# Side-chain preferences of a minibinder against a *Panagrellus redivivus* nuclear receptor domain-containing protein

Target sequence: MNKDTRTRCQKCRFQKCLDAGMKPELVHPKKSKKAGKENEPDQETLRLCHQLTKMISTAFNASFGNVVDEIKKGDTPALLDADFDELKRMATKFVSKFVEVGEEEREKLVDSSLRAFLAVIGAYVISQRDELATAHVFNQDPMTVADMNEVKDMLDFEHMTADTLAIVAAMTFTISTPKISTEAREAITKLHERFTTSYSFMSNDVQNSSGMPAIYSFANSMRKFY

Starting binder sequence: NNALEFIKVQTKLMHLYGYIMDVIDDEDIDPKALMKEAKDLIEEAKKLKEKIENDEPTELNKQMIKMLDEQIKQLKKELKELEEIDKEQQ

Predicted structure:
């Protein structure tokens, strides 16, 4: 067995190991019960979550426009016509508002996460107007309607607001850690925790097939898009 | 709060998997460093599982325990795969 064949076998084995631990068919679909009181946030946590959400929504709108409002008005968001360079610039601007890392590390985060970001945008778009699934922006790293539908089924995309969409979009940049410093990895881990908490306060308590609120396992569900 | 610690473990797990996928193609992987990170995460997950087991047995807590058990099992399998790679490099 030569080096190239061995490397492919090792990668395949790692991928199978990762997939086996995260398959949702091991769980039972049920409507959620409310979490116990020990899992309810206090008033300070609620205040910080609202503050974070407004910061992220503002940053999202500054970079991409208010996608939710444009779709509600029957308009086509300008984001959907972006080419790769425009999209990368918009995403870099967005990420720069909440991730404090050097320019090279930020570029790595954006490059590794852009497909997942588009999958989230696509999932929202098809939940509202499925004809937009063929928009120009989705031709980068080919994104199929099946991919968008898979993400759509992970959360309640149909009922997302501008705030919840912005938080979930921001989360896509906190899931993958390319070769960046340990300090940066710890910072984005903490950001992901804050985003997940903020989302859970704003959305309906929808469980995935594991009986867990879907947002708690969203990162694992999105893994294929990285 | 158990849910926040659970989310932190989930995120660290995904960051470890993402890092492995990024470096395996570069063939610069150091299996010993990844084995240490996986071992540390196993210990963190085990401590959290014990903490949740000592709490009220809500449905959410039961599901977190079940998921942590599966993740600990998977991380131990990952360690075994990394040990095989380490042996092959000696």

The target was a nuclear receptor domain-containing protein from the nematode *Panagrellus redivivus*, and the binder was a helical miniprotein of 90 residues. In the starting model, binder helix 1 lay against the target helix carrying T189, H192 and E193, the loop around I175, and the helix carrying Y216, A219 and R223. Binder helix 3 began beside target N39 and M212, and both binder helices also reached the target's N-terminal region, around K11 and F14.

Every structure and every effect on binding described here was computed, and none was measured. Each design was made by substitution in the working design, meaning the best one up to that point.

## The edges of the interface and the middle of helix 1

The first design carried T58R, in a binder loop where threonine had only grazed target E38. The substitution was predicted to be neutral and was not kept. The arginine found no lasting partner, which suggests that this position contributed little.

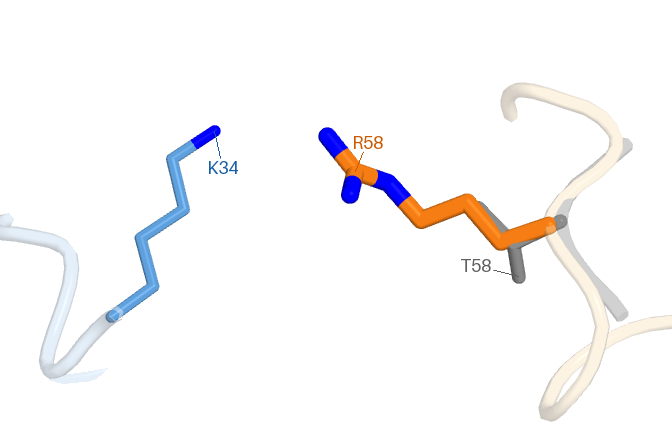
T58R near target K34, with the old binder laid onto the new pose, the old side chain in gray, the new one in orange and target residues in blue. Throughout, dashed lines are the polar contacts of just the one model drawn; only those that persist from model to model count as bonds in the text.

E88M replaced a glutamate at the end of helix 3 that had been in marginal contact with target R6. Predicted binding was essentially unchanged, so the starting design stayed in place. The methionine did not settle against the target, and contacts gained elsewhere, including a hydrogen bond from binder N1 to the backbone of target N39, brought no evident advantage.

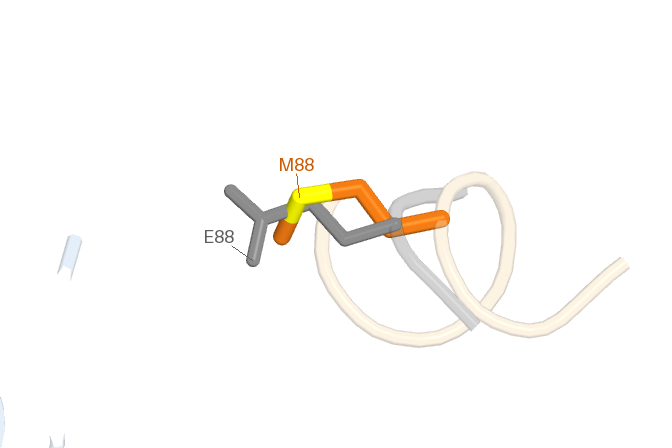
E88M, with the old binder laid onto the new pose and no target residue close enough to be drawn.

The next design combined M14Q, H15V and L60Q. Binder M14 had packed against target I175, A219 and R223, and L60 against target N39, M212 and Y216. Binder H15 had hydrogen-bonded to target T189 and the backbone of T174. The combination came out behind in the prediction and was discarded. The binder could no longer be placed reliably, leaving its new contacts unknown. Making hydrophobic positions polar and removing the histidine's hydrogen bonds were both plausible causes, but they could not be separated.

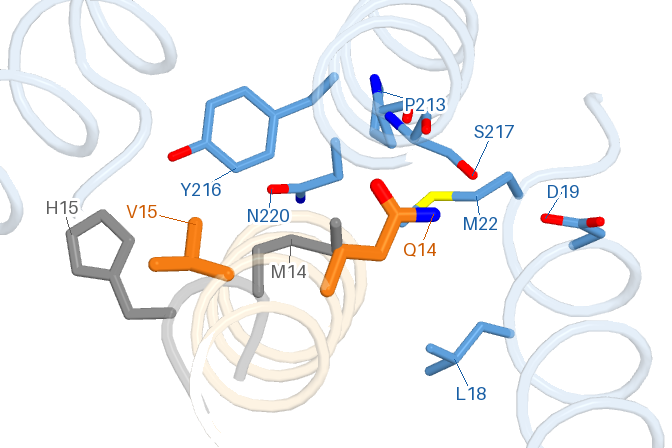
M14Q and H15V, with target residues including L18, M22, P213, Y216 and N220.

Y19R and E88L were made together. Binder Y19 had lightly touched target T177, K179 and R185, while E88 had skimmed target R6. The pair was predicted to be neutral and was not adopted. In a shifted pose, binder R19 lay against the similarly charged target R185, which lost its salt bridge to binder E37, and L88 had no stable contact. New packing of binder Y17 against target F14 and C17 may have offset the electrostatic cost.

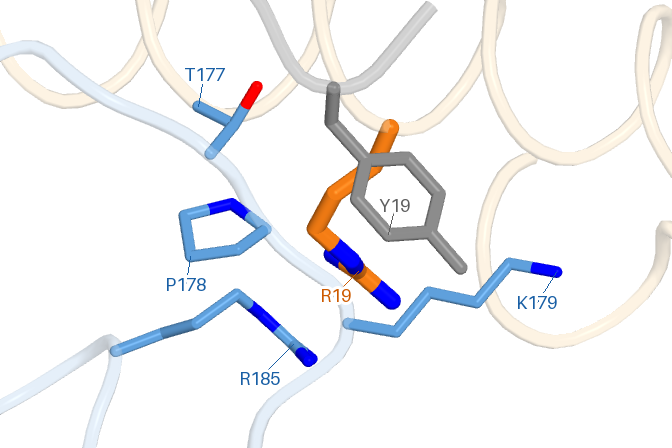
Y19R, with target T177, P178, K179 and R185.

E27L exchanged a loop glutamate, salt-bridged to target K3, for leucine. This design came out about level in the prediction, and the working design stayed as it was. The leucine made no persistent contact, but the binder moved and its M67 met target G21 and M212. The salt bridge was probably either worth little, as is common for exposed ion pairs, or compensated by the new packing.

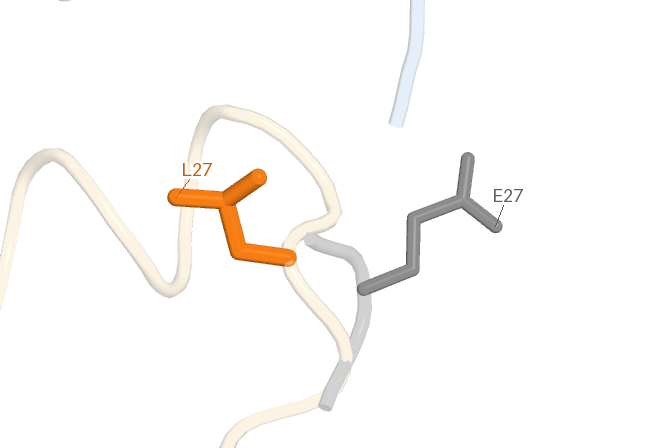
E27L, with the old binder superimposed on the new pose and no target residue near enough to show.

H15P and D25W altered the histidine bonded to target T174 and T189 and an aspartate salt-bridged to target K11. Together they were predicted to be strongly deleterious, and they were dropped. No dependable binding mode emerged. Proline lacks the amide hydrogen needed within a helix and may have disrupted helix 1, although the lost polar contacts or the bulky tryptophan could also have contributed.

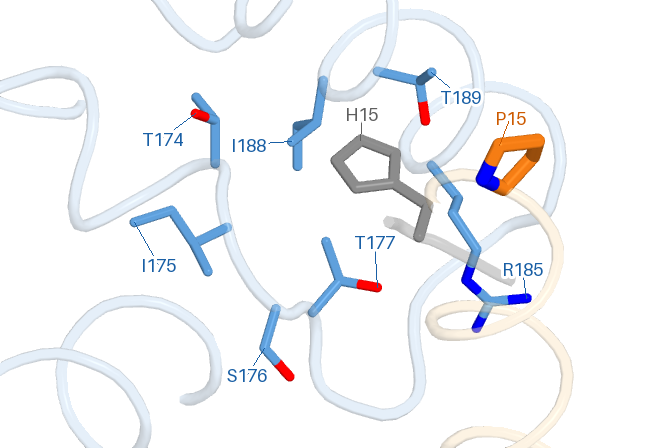
H15P, with target T174 to T177, R185, I188 and T189.

## Along helix 3

K12R, in helix 1, was paired with E78Q, in helix 3. The lysine had just reached target T189, and the glutamate had rested on target F14. Predicted binding was improved, and this became the working design. Binder R12 still only grazed target T189, whereas Q78 packed against target C17 as well as F14. Binder M67 also met target M22, and binder Q71 hydrogen-bonded to the backbone of target G21. A neutral amide may have suited this nonpolar patch better than a carboxylate, but neither substitution was tested alone.

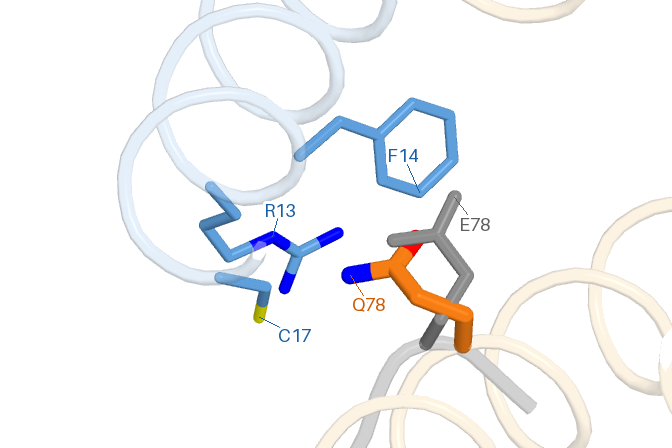
E78Q, with target R13, F14 and C17.

Q63W replaced a glutamine that had hydrogen-bonded to the backbone of target M212. It was predicted to boost binding greatly and was carried forward. The tryptophan packed against target L26, P29 and P213 and formed a hydrogen bond to the backbone of L26. An indole offers a broad nonpolar face while retaining a hydrogen-bond donor, which probably suited this surface of leucine and proline well enough to outweigh the loss of the recent contacts made by binder M67 and Q71.

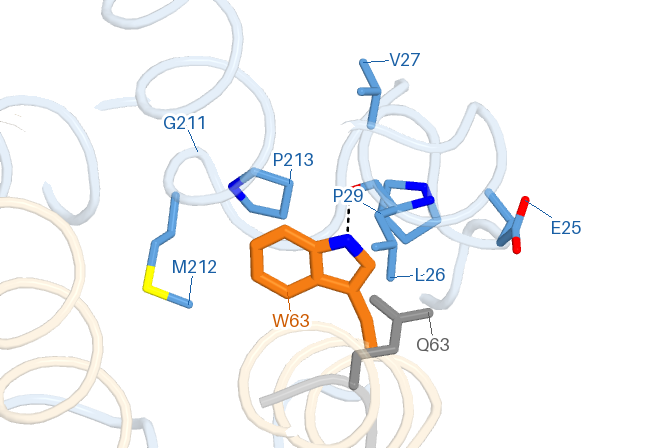
Q63W, with target residues including L26, P29, M212 and P213.

## The face of helix 1 and the surface around target Y216

A3L, H15L and G18I were then introduced together. Binder A3 had touched target N39 and M212, with a backbone hydrogen bond to N39. Binder H15 still held its hydrogen bonds to target T174 and T189, and G18 had scarcely reached target R223. The set was predicted to be beneficial and became the working design.

The pose shifted, placing binder L3 on target Y216, L15 on target I175, T189 and H192, and I18 on target I175, A219 and R223. Binder M14 gained contacts with target S217 and N220. A more continuous hydrophobic face apparently outweighed the lost hydrogen bonds, and replacing glycine may have steadied the helix. No single substitution could be credited, but histidine at position 15 was evidently dispensable in this setting.

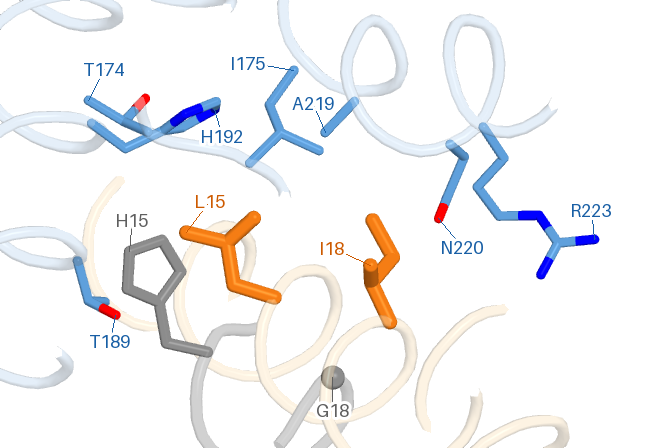
H15L and G18I, with target residues including I175, T189, H192, A219 and R223.

L3D put aspartate in place of the leucine lying on target Y216. Predicted binding was sharply reduced, and leucine was retained. The binder moved so that D3 met target V206, and binder F6 also lost its contact with target Y216. A short, charged side chain was probably a poor match for a region that had accepted the nonpolar alanine and leucine.

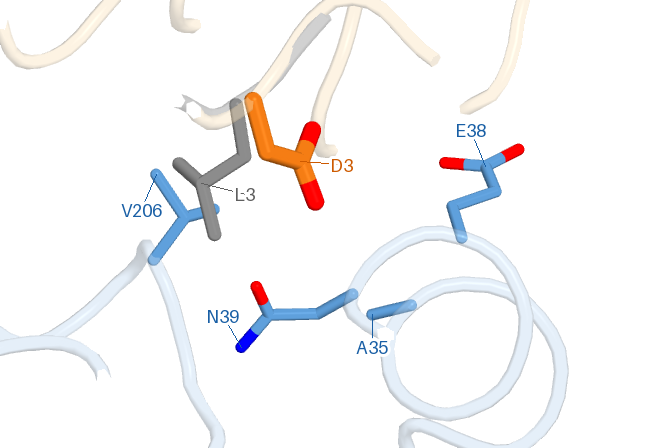
L3D, with the old binder laid onto the new pose and target A35, E38, N39 and V206 shown.

The following design carried Y19Q and W63Y. Binder Y19 had packed against target T177, P178 and R185, and W63 had by now settled on target M212, P213 and Y216. The pair came out far behind in the prediction and was rejected. Binder Q19 stayed on the same target loop and hydrogen-bonded to target R185, but in the altered pose Y63 touched target L26 in place of the tryptophan's partners. This points to the smaller ring at position 63 as the likelier cause, as does the earlier tolerance of arginine at position 19, although the two effects were not isolated.

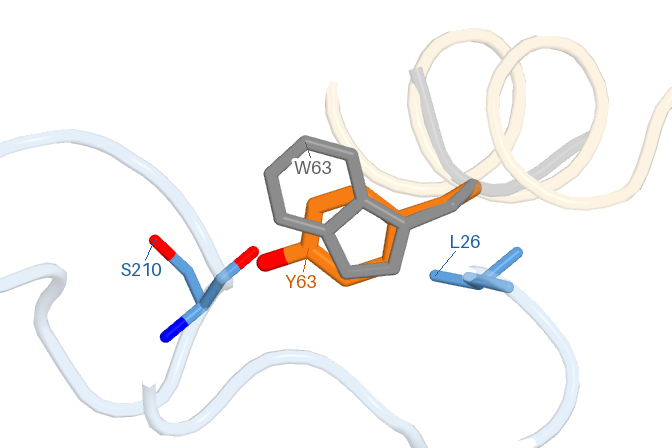
W63Y, with the old binder overlaid on the new pose beside target L26 and S210.

I18M changed the isoleucine seated against target I175, A219 and R223. It was predicted to diminish binding greatly, so isoleucine stayed. Of those partners, methionine kept only R223, and the displaced binder lost the packing of its Y19 and D22 against target P178. Since both side chains are hydrophobic, shape probably mattered, with the compact, branched isoleucine fitting where a longer, flexible chain did not.

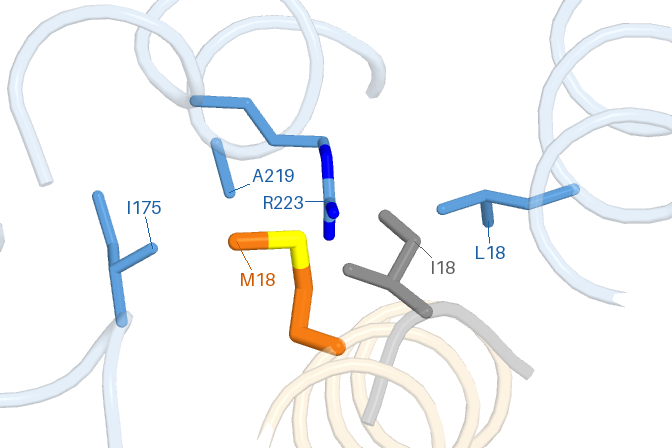
I18M, with the old binder laid onto the new pose and target L18, I175, A219 and R223 shown.

## Positions in and beside the helix 1 contact face

Q10D, T11S and E59F were combined in one design. Binder T11 had packed against target H192 and E193, while Q10 and E59 had only brushed target Y216 and A20, respectively. The combination was predicted to be highly deleterious and was not kept. In the shifted pose, binder S11 retained target E193 but not H192, D10 lay against target Y216, and F59 hardly engaged target E25. Losing the threonine methyl group and placing a carboxylate against an aromatic ring were both possible explanations.

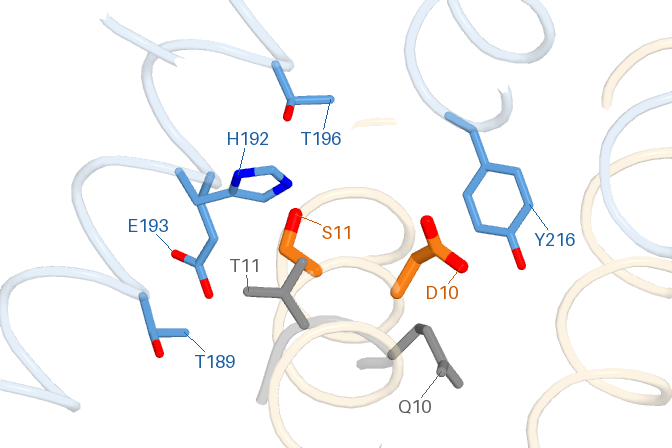
T11S and Q10D, with target T189, H192, E193, T196 and Y216.

R12K and L60E restored the original lysine at position 12 and added an acid to helix 3. Binder R12 had sat near the like charge of target K190, and L60 no longer had a consistent partner. Predicted binding was much reduced, leaving the working design unaltered. Binder K12 packed against target E193, and E60 hydrogen-bonded to target H28 and N39. These contacts looked favorable locally, but the pose changed, separating binder L4 from target T45, F6 from target Y216 and I7 from target T197. The polar gains presumably did not repay the lost packing.

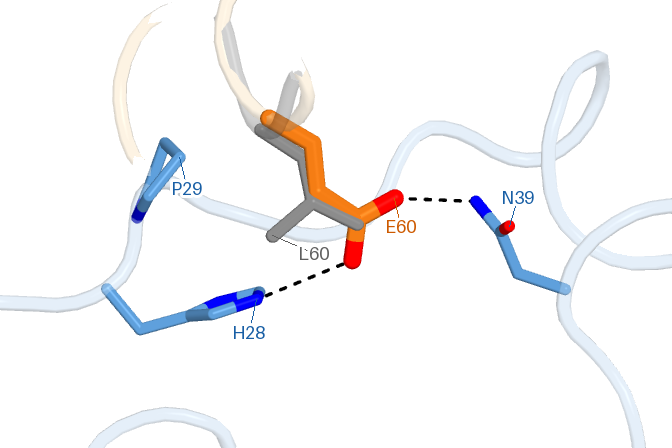
L60E, with the old binder superimposed on the new pose near target H28, P29 and N39.

L16F enlarged a leucine that had made only glancing contact with target R185. The design came out far behind in the prediction and was set aside. The phenylalanine had no stable target partner, so its own contacts did not explain the result. The binder shifted, losing packing against target T196 and F201 and regaining its starting contacts with target K11, F14 and L18. The larger ring may have disturbed the packing of the binder's own helices.

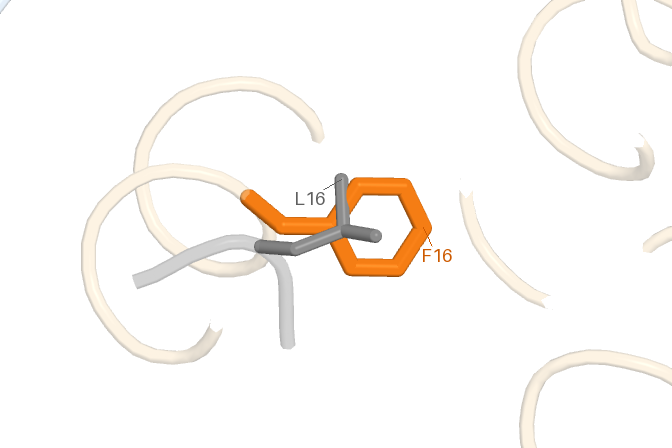
L16F, with the old binder laid onto the new pose and no target residue within drawing distance.

## The interface as a whole

The best design overall carried A3L, K12R, H15L, G18I, Q63W and E78Q. It came out far ahead of the starting design in the prediction, and its interface was modelled with confidence.

Final binder sequence: NNLLEFIKVQTRLMLLYIYIMDVIDDEDIDPKALMKEAKDLIEEAKKLKEKIENDEPTELNKWMIKMLDEQIKQLKKQLKELEEIDKEQQ

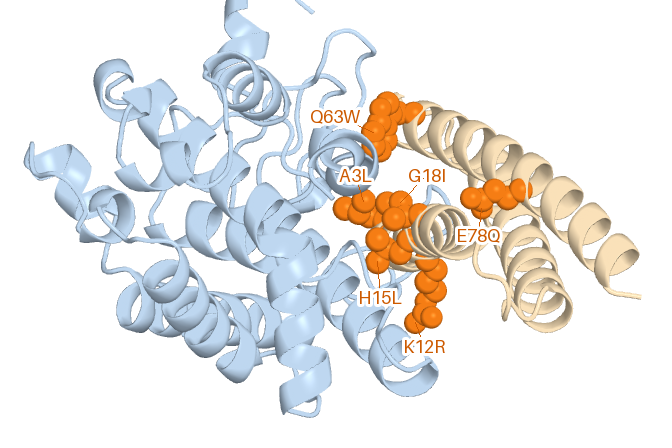
The whole final complex, with the target in pale blue, the binder in pale orange and the side chains that differ from the start as orange spheres.

The predictions favored a largely hydrophobic face along binder helix 1. At its start, L3, F6 and I7 gathered around target Y216, with L4 on target T45 and F201. Further along, binder T11 met target H192 and E193, while M14, L15 and I18 covered the surface formed by target I175, T189, A219 and R223. The single substitutions supported a nonpolar residue at position 3 and branched isoleucine over methionine at position 18.

On helix 3, the clearest predicted preference was for tryptophan at position 63, which together with M67 covered target M212, P213 and Y216. Polar contacts bordered this packing, joining binder D22 to target S176, E37 to target R185 and Q71 to target N220, though none was tested by substitution. Binder positions 27, 58 and 88 tolerated the changes tried in the starting design.

The predictions argued against aspartate at binder position 3 and phenylalanine at position 16. Less certainly, because other substitutions came with them, they also disfavored proline within helix 1, a smaller ring at position 63, and polar or acidic replacements at positions 10, 11, 14 and 60. Across the series, they favored close nonpolar packing around target Y216 and I175 over new hydrogen bonds gained at its expense.